# Design review: a minibinder for a Streptomyces N-acetyltransferase

The target is an N-acetyltransferase from an unclassified Streptomyces.

Target sequence: MIGGMGTSSAPAAGHRPEAATVTTERLLLRSVRTGDVPAVTRLWTDPEVRRHLGGPVAERIVRIRQQRVVGAPGVHAVVRAADGVLLGLVTVEPDARDGETEVSYQFLPEHWGRGYAREAVAAAVEQALESTPGVVAVTQEANVRSRRLLEAVGMIHTASFVEFDAHQVLYRRRR

Starting binder sequence: MSVYEEFLAEVDEYPGPDGIRLKKYLRRLAKHRGAEKHIAVLFDLFKNAKTRKNVQDVVFLAKELAEEMERERRRAER

In silico complex, binder last:
Amino acid sequence: MIGGMGTSSAPAAGHRPEAATVTTERLLLRSVRTGDVPAVTRLWTDPEVRRHLGGPVAERIVRIRQQRVVGAPGVHAVVRAADGVLLGLVTVEPDARDGETEVSYQFLPEHWGRGYAREAVAAAVEQALESTPGVVAVTQEANVRSRRLLEAVGMIHTASFVEFDAHQVLYRRRR
Amino acid sequence: MSVYEEFLAEVDEYPGPDGIRLKKYLRRLAKHRGAEKHIAVLFDLFKNAKTRKNVQDVVFLAKELAEEMERERRRAER
């Protein structure tokens, strides 16, 4: 349900962070593998996941994303350590918004409501802050769950603006 | 104004390097006969973008379409 912005698909500066492995109490954040692609495709096509992200991704675009997602820099598969199930993605993109590092995330609906997204995003933000002075996230104002999550991981609402014909809010956390 | 010209005008208002990249591929596409359908599809996707990732998807699709039409032109010339 939690929407996000950011990507590793743009021609970015050569400073993209590799998807480092991070372990939490219940989760492993790692590079995307080929076996993850079916679950990752669901994140792009499930209408509930995509409600605040522009709706289901078009078929032609899904194929492009599938070709690019395995091993993509800054893109973390979020996996439950106990059973290896893929729960979602967290993306950390350097130089994404006005030169700042941006975090984004998406989780499968059957895994909502268990604190997984908060745990994963907190870990990704902590890791990013080891190498950058600040992290931003942007979400639609209407996306209440995403706003609550960002606040829970210590990010502060610092700006509001209109983008893509929707009211957006920017959250920031500094080292 | 043509769909192509309207699309370029909207891309000019889009901040950041993805707009520059998108214009590059649109110009390459526009050199080919029959590109109008592709340009219309790309414009529809661009107008409906709700995230930066959606715009990046359009950039990569435009690149793929331009390269595909260039390959098809070379085959037709043989």

All structures and binding effects described here come from computation, not measurement.

## D57E + E64R

Predicted affinity for D57E + E64R is severely compromised. In the starting binder, both positions sit on helix 4 and face target arginines: D57 forms a salt bridge with R65 while resting against target I61, and E64 pairs with R60. The changes lengthen one acid and reverse the other's charge. No reliable binding arrangement emerges, and the two effects cannot be separated. The starting binder remains the baseline.

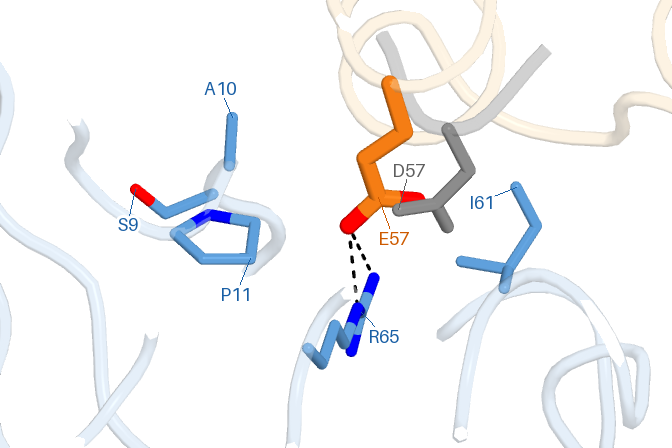
D57E beside target I61 and R65, with the old side chain in gray, the new one in orange and target residues in blue. Each close-up shows one of several predicted models, with close polar atoms joined by dashes; the text goes by what most predictions agree on, which may be fewer bonds.

## Y14D + K50L

If Y14D + K50L were made, binding would probably be much weaker. Both are binder loop residues: Y14 lies against target F164, and K50 against target G54. Aspartate is a poor substitute for an aromatic ring beside a phenylalanine, which may contribute, but the modelled placement is too uncertain to show new contacts. Neither change is kept.

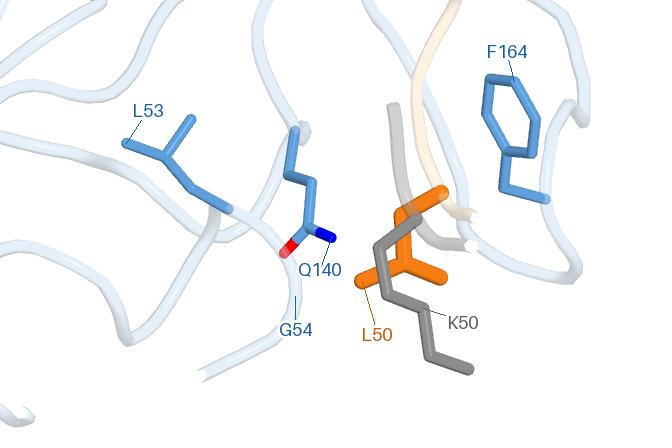
K50L laid onto the earlier design's pose, near target L53, G54 and F164.

## K53E + N54Q

Adding K53E + N54Q to helix 4 should make binding tighter. Binder K53 holds a positive charge close to target R65. E53 still lies along that arginine, but now forms salt bridges with it and with target R50. Next door, binder N54 only grazes the target, whereas the longer Q54 hydrogen-bonds to the backbone of target G54.

Binder A49 loses contact with target F164, and binder R52 with target A96. Turning repulsion into attraction is a plausible source of the gain, although Q54 may share in it. Both changes enter the baseline.

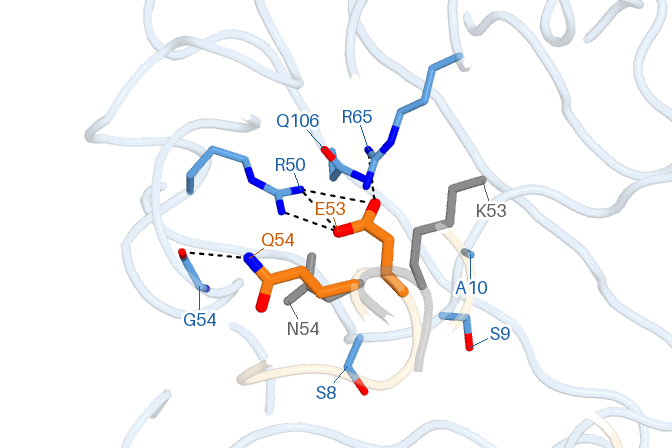
K53E + N54Q with target R50, G54 and R65.

## L61E

Expected affinity for L61E is compromised. On helix 4, L61 nestles against target R60, I61 and I64, of which the glutamate keeps only I64. Although an acid might seem suited to target R60, no salt bridge appears, and the isoleucines probably favor a nonpolar neighbor. New contacts from binder L45 to target I61 and binder F60 to target I64 do not make up the difference. L61 stays.

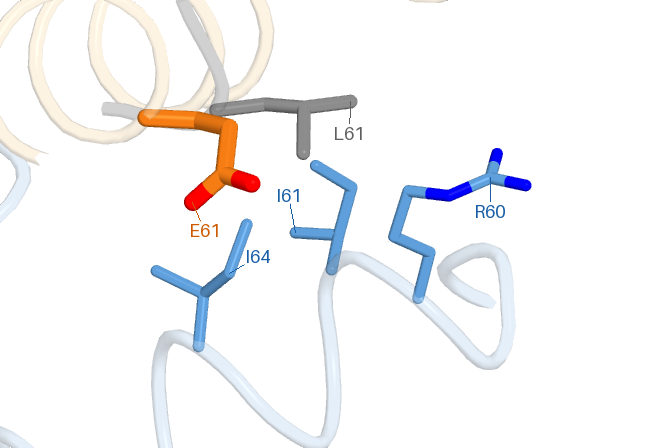
L61E with target R60, I61 and I64.

## R52D

With R52D, binding would probably be badly compromised. Near the start of helix 4, R52 forms salt bridges with target E93 and E102, despite the like charge of target R97 nearby. D52 pairs with R97 instead, but gives up the original bridges and sits close to the acidic target E163. Contact with target F164 persists. This patch carries both charges, and its acids seem to matter more. The baseline keeps R52.

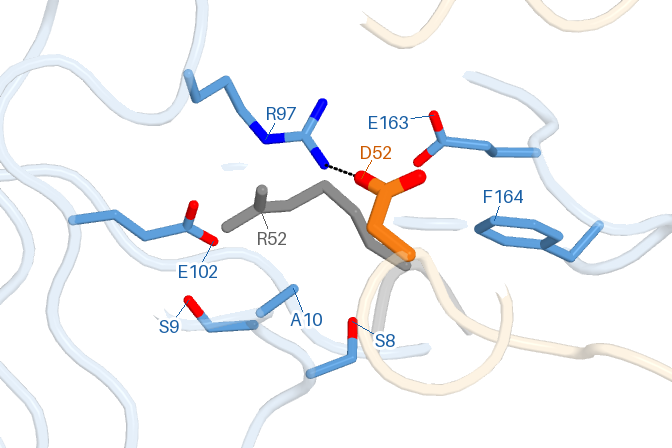
R52D with target R97, E102, E163 and F164.

## R52E + E68K

Introducing R52E + E68K should make binding far weaker. Binder E52 also pairs with target R97 and touches F164, but it loses the arginine's bridges to target E93 and E102 and puts a negative charge near the latter. Farther along helix 4, E68 only brushes target R60, and K68 finds no lasting partner. The resemblance to R52D suggests that a longer acid does not cure the charge mismatch. Both changes are dropped.

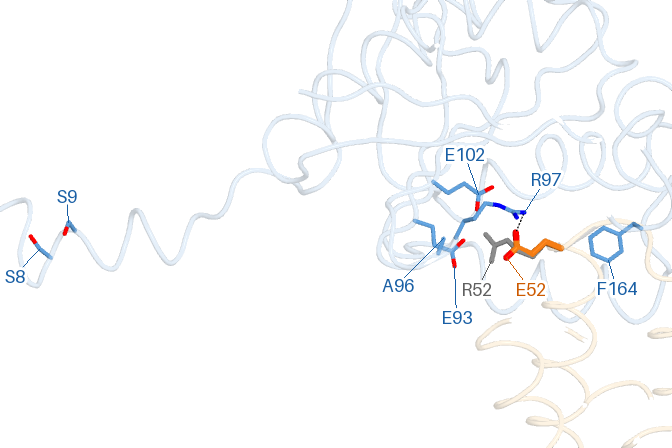
R52E with target E93, R97, E102 and F164.

## E53K + F60Y

Computed affinity for E53K + F60Y is compromised. Returning lysine to binder position 53 removes the salt bridges to target R50 and R65 and restores the like-charge encounter with R65. Binder Y60, also on helix 4, leans on target R68 as F60 does, and binder L45 gains contact with target I61. The charge reversal is the likelier cause, though the added hydroxyl is not tested alone. The baseline is unchanged.

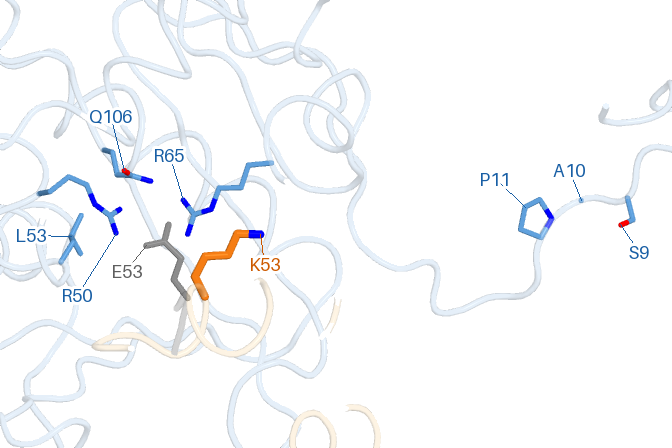
E53K with target R50, L53 and R65.

## T51W + D57E

If T51W + D57E were made, binding would probably suffer greatly. In the baseline, the small loop residue T51 touches target L53, while D57 meets target I61 and R65. Tryptophan may be too bulky for this spot, but the design cannot be placed reliably on the target, and it shares D57E with an earlier large loss. Neither change carries forward.

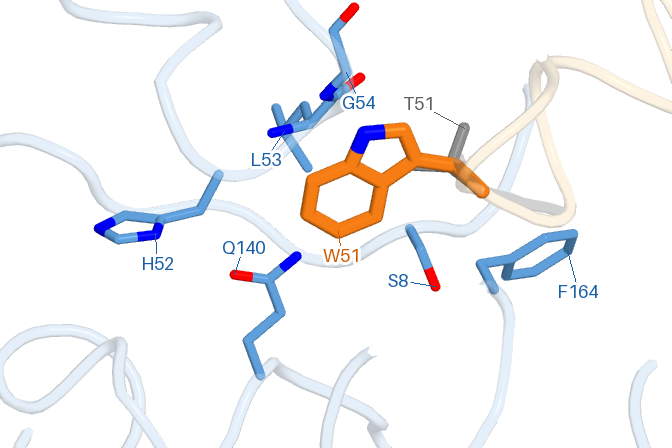
T51W laid onto the earlier design's pose, near target H52, L53 and G54.

## T51H + R52W

Adding T51H + R52W should weaken binding sharply. Histidine puts a ring where binder T51 meets target L53, and tryptophan removes the charge with which binder R52 engages target E93 and E102. Extra bulk and lost charge pairing are both reasonable suspects, but there is no dependable model of the complex to decide between them. T51 and R52 stay.

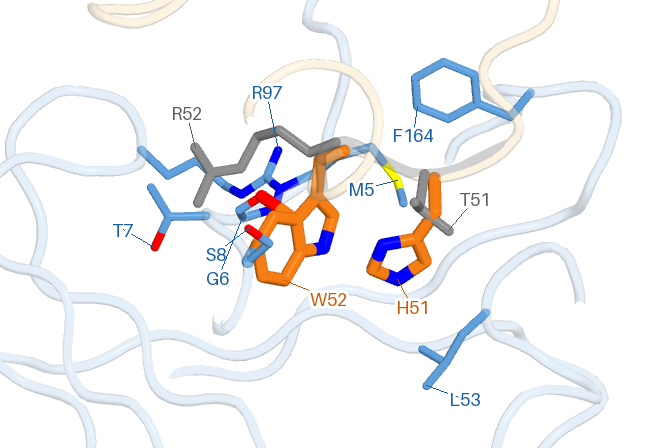
T51H + R52W with target L53, R97 and F164.

## E53H

Predicted affinity for E53H is greatly reduced. The largely neutral histidine loses the salt bridges to target R50 and R65. It instead touches target S8 and L53 and hydrogen-bonds to the S8 backbone.

The binder shifts as well. Its F60 reaches target I64 and its E64 pairs with target R68, while contacts break between binder K50 and target G54, binder R52 and target E93, and binder L61 and target R60. As a lone change, this is the clearest evidence for the value of E53, whose charge probably helps position helix 4. E53 is retained.

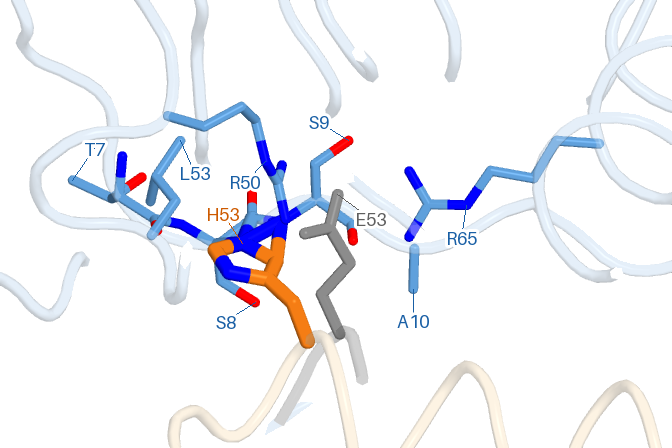
E53H with target S8, R50, L53 and R65.

## L45F + N48K

With L45F + N48K, binding would probably be improved. Both positions are on helix 3, and neither has a consistent target contact in the baseline. The larger F45 reaches target A58 and I61, while K48 remains without a regular partner. Binder R52 also regains contact with target A96. Covering more nonpolar surface is the natural explanation, but a contribution from K48 cannot be excluded. The pair joins the baseline.

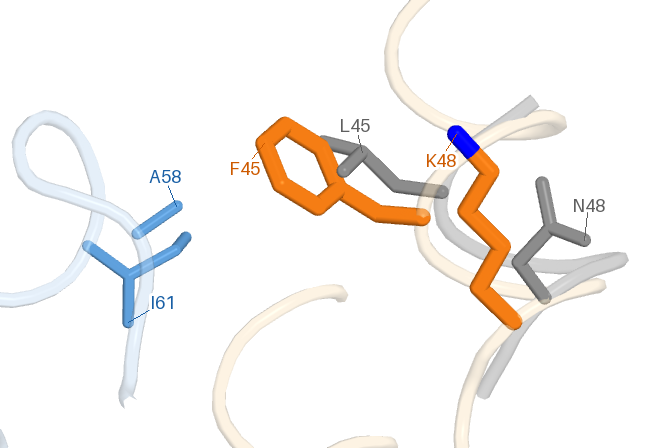
L45F + N48K with target A58 and I61.

## R52E + D57K

Putting R52E + D57K into the binder should make binding much weaker. Both helix 4 charges are reversed: R52 normally pairs with target E93 and E102, and D57 with target R65. The binder adopts a different pose, in which E52 pairs with target R68 and K57 has no stable contact. Its net charge hardly moves, which suggests that the location of each charge is what counts. The baseline stands.

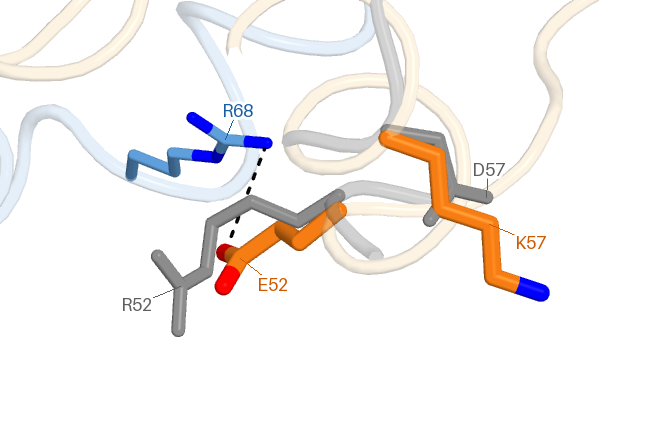
R52E + D57K near target R68, with the old binder laid onto the new pose.

## D57E + L65F

Modelled affinity for D57E + L65F is severely compromised. Binder E57 still touches target I61 but loses the salt bridge to R65. Later in helix 4, L65 skims target R60, and F65 makes no sustained contact. The binder shifts, bringing its Y14 into a hydrogen bond with target E163 and its D18 near that same acid. Binder F45, K50 and T51 part from target A58, G54 and L53, respectively. Neither change is kept.

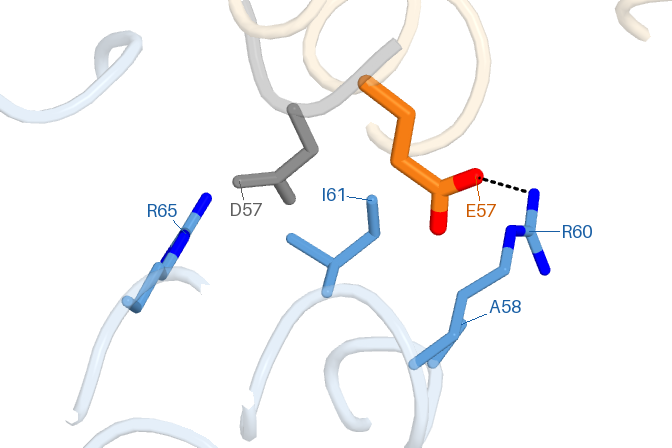
D57E with target A58, R60, I61 and R65.

## Q56R

If Q56R were made, binding would probably be stronger. On helix 4, Q56 hydrogen-bonds to target E93 and the backbone of target S8. R56 trades those bonds for a salt bridge with E93.

Binder R52 rearranges too, leaving target E93, A96 and E102 to pair with target E163 and lie against R97 and F164. The gain may come from the arginines dividing the acidic patch between them, so that both E93 and E163 have a partner. Q56R is carried into the baseline.

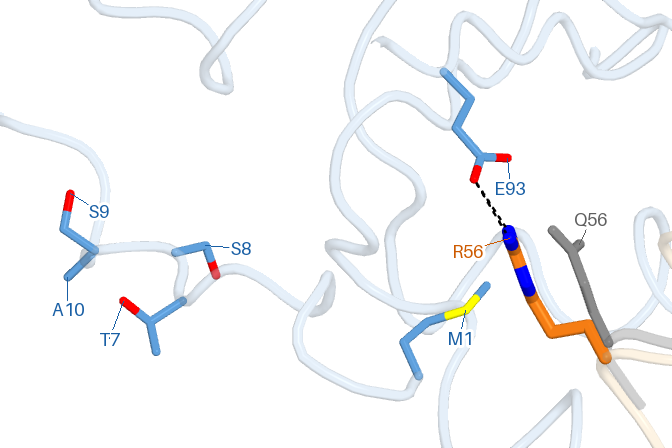
Q56R with target T7, S8 and E93.

## R21M + A49I

Adding R21M + A49I should make binding weaker. Binder position 21, on helix 2, has no persistent target contact as either arginine or methionine. In the loop, I49 makes real contact with target F164, which A49 scarcely reaches. However, binder F45 loses target A58, and binder E64 loses target I64. The isoleucine may buy its contact at the expense of fit elsewhere, but the contacts do not settle which change is responsible. Both are set aside.

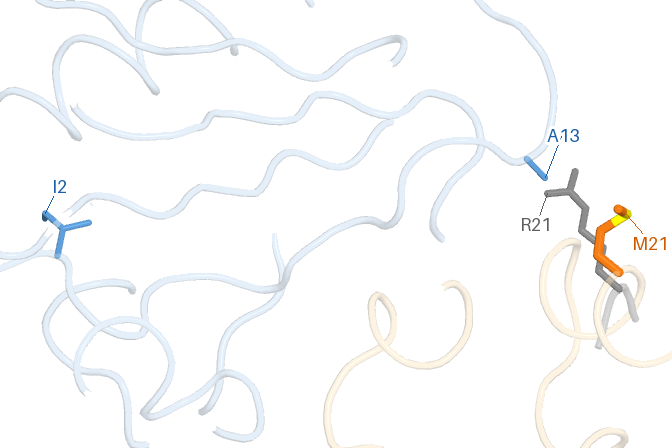
R21M with target I2 and A13.

## D57E

Predicted affinity for D57E alone is severely compromised. Glutamate keeps the charge and the contact with target I61, yet the salt bridge to target R65 disappears and the binder shifts. Its F45 leaves target A58 and I61, and its K50 leaves target G54. Binder Y14, P15 and P17 instead meet target E163, F161 and E102, respectively.

A single extra methylene is enough for this loss, suggesting that the site needs aspartate's short reach. It could also account for the earlier designs containing D57E, so their companion changes cannot be judged separately. D57 stays.

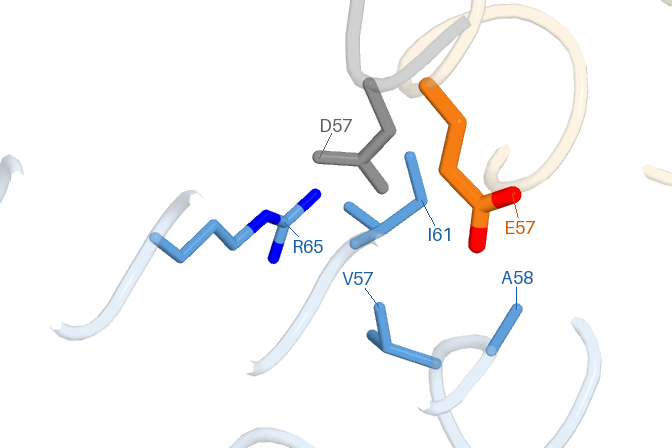
D57E with target V57, A58, I61 and R65.

## K53E + N54Q + L45F + N48K + Q56R

The best design overall carries these five changes. It is predicted to bind far better than the starting binder, and its interface is modelled with confidence.

Final binder sequence: MSVYEEFLAEVDEYPGPDGIRLKKYLRRLAKHRGAEKHIAVLFDFFKKAKTREQVRDVVFLAKELAEEMERERRRAER

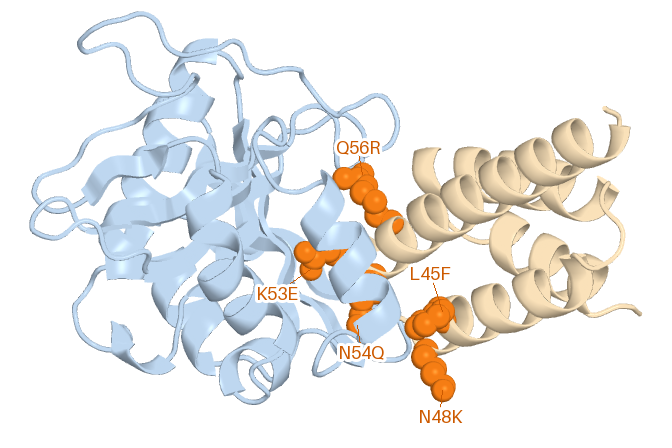
The whole final complex, with the target in pale blue, the binder in pale orange and side chains that differ from the start as orange spheres.

## What this target wants from a binder

The predictions favor a helix 4 with precisely placed charges. Binder position 53 suits glutamate, facing target R50 and R65, and position 57 calls specifically for aspartate against R65. Arginines suit binder positions 52 and 56, where they pair with target E163 and E93.

Around those charges, the predictions favor nonpolar contact. Binder L61 covers target R60 and I64, and binder F45, introduced together with K48, covers target A58 and I61. The final model also has binder Y14 and V55 against target F164, binder F60 against target R68, and the binder's K50 and T51 against target G54 and L53, though none of these is tested alone.

The changes to avoid are an acid at binder position 52 or 61, loss of the acid at 53, and a longer side chain at 57. Bulkier residues at 49 and 51 deserve caution, although they appear only in paired changes. A new contact is not enough by itself: every design that settles into a shifted or different pose gains some, and each is predicted to bind far more weakly.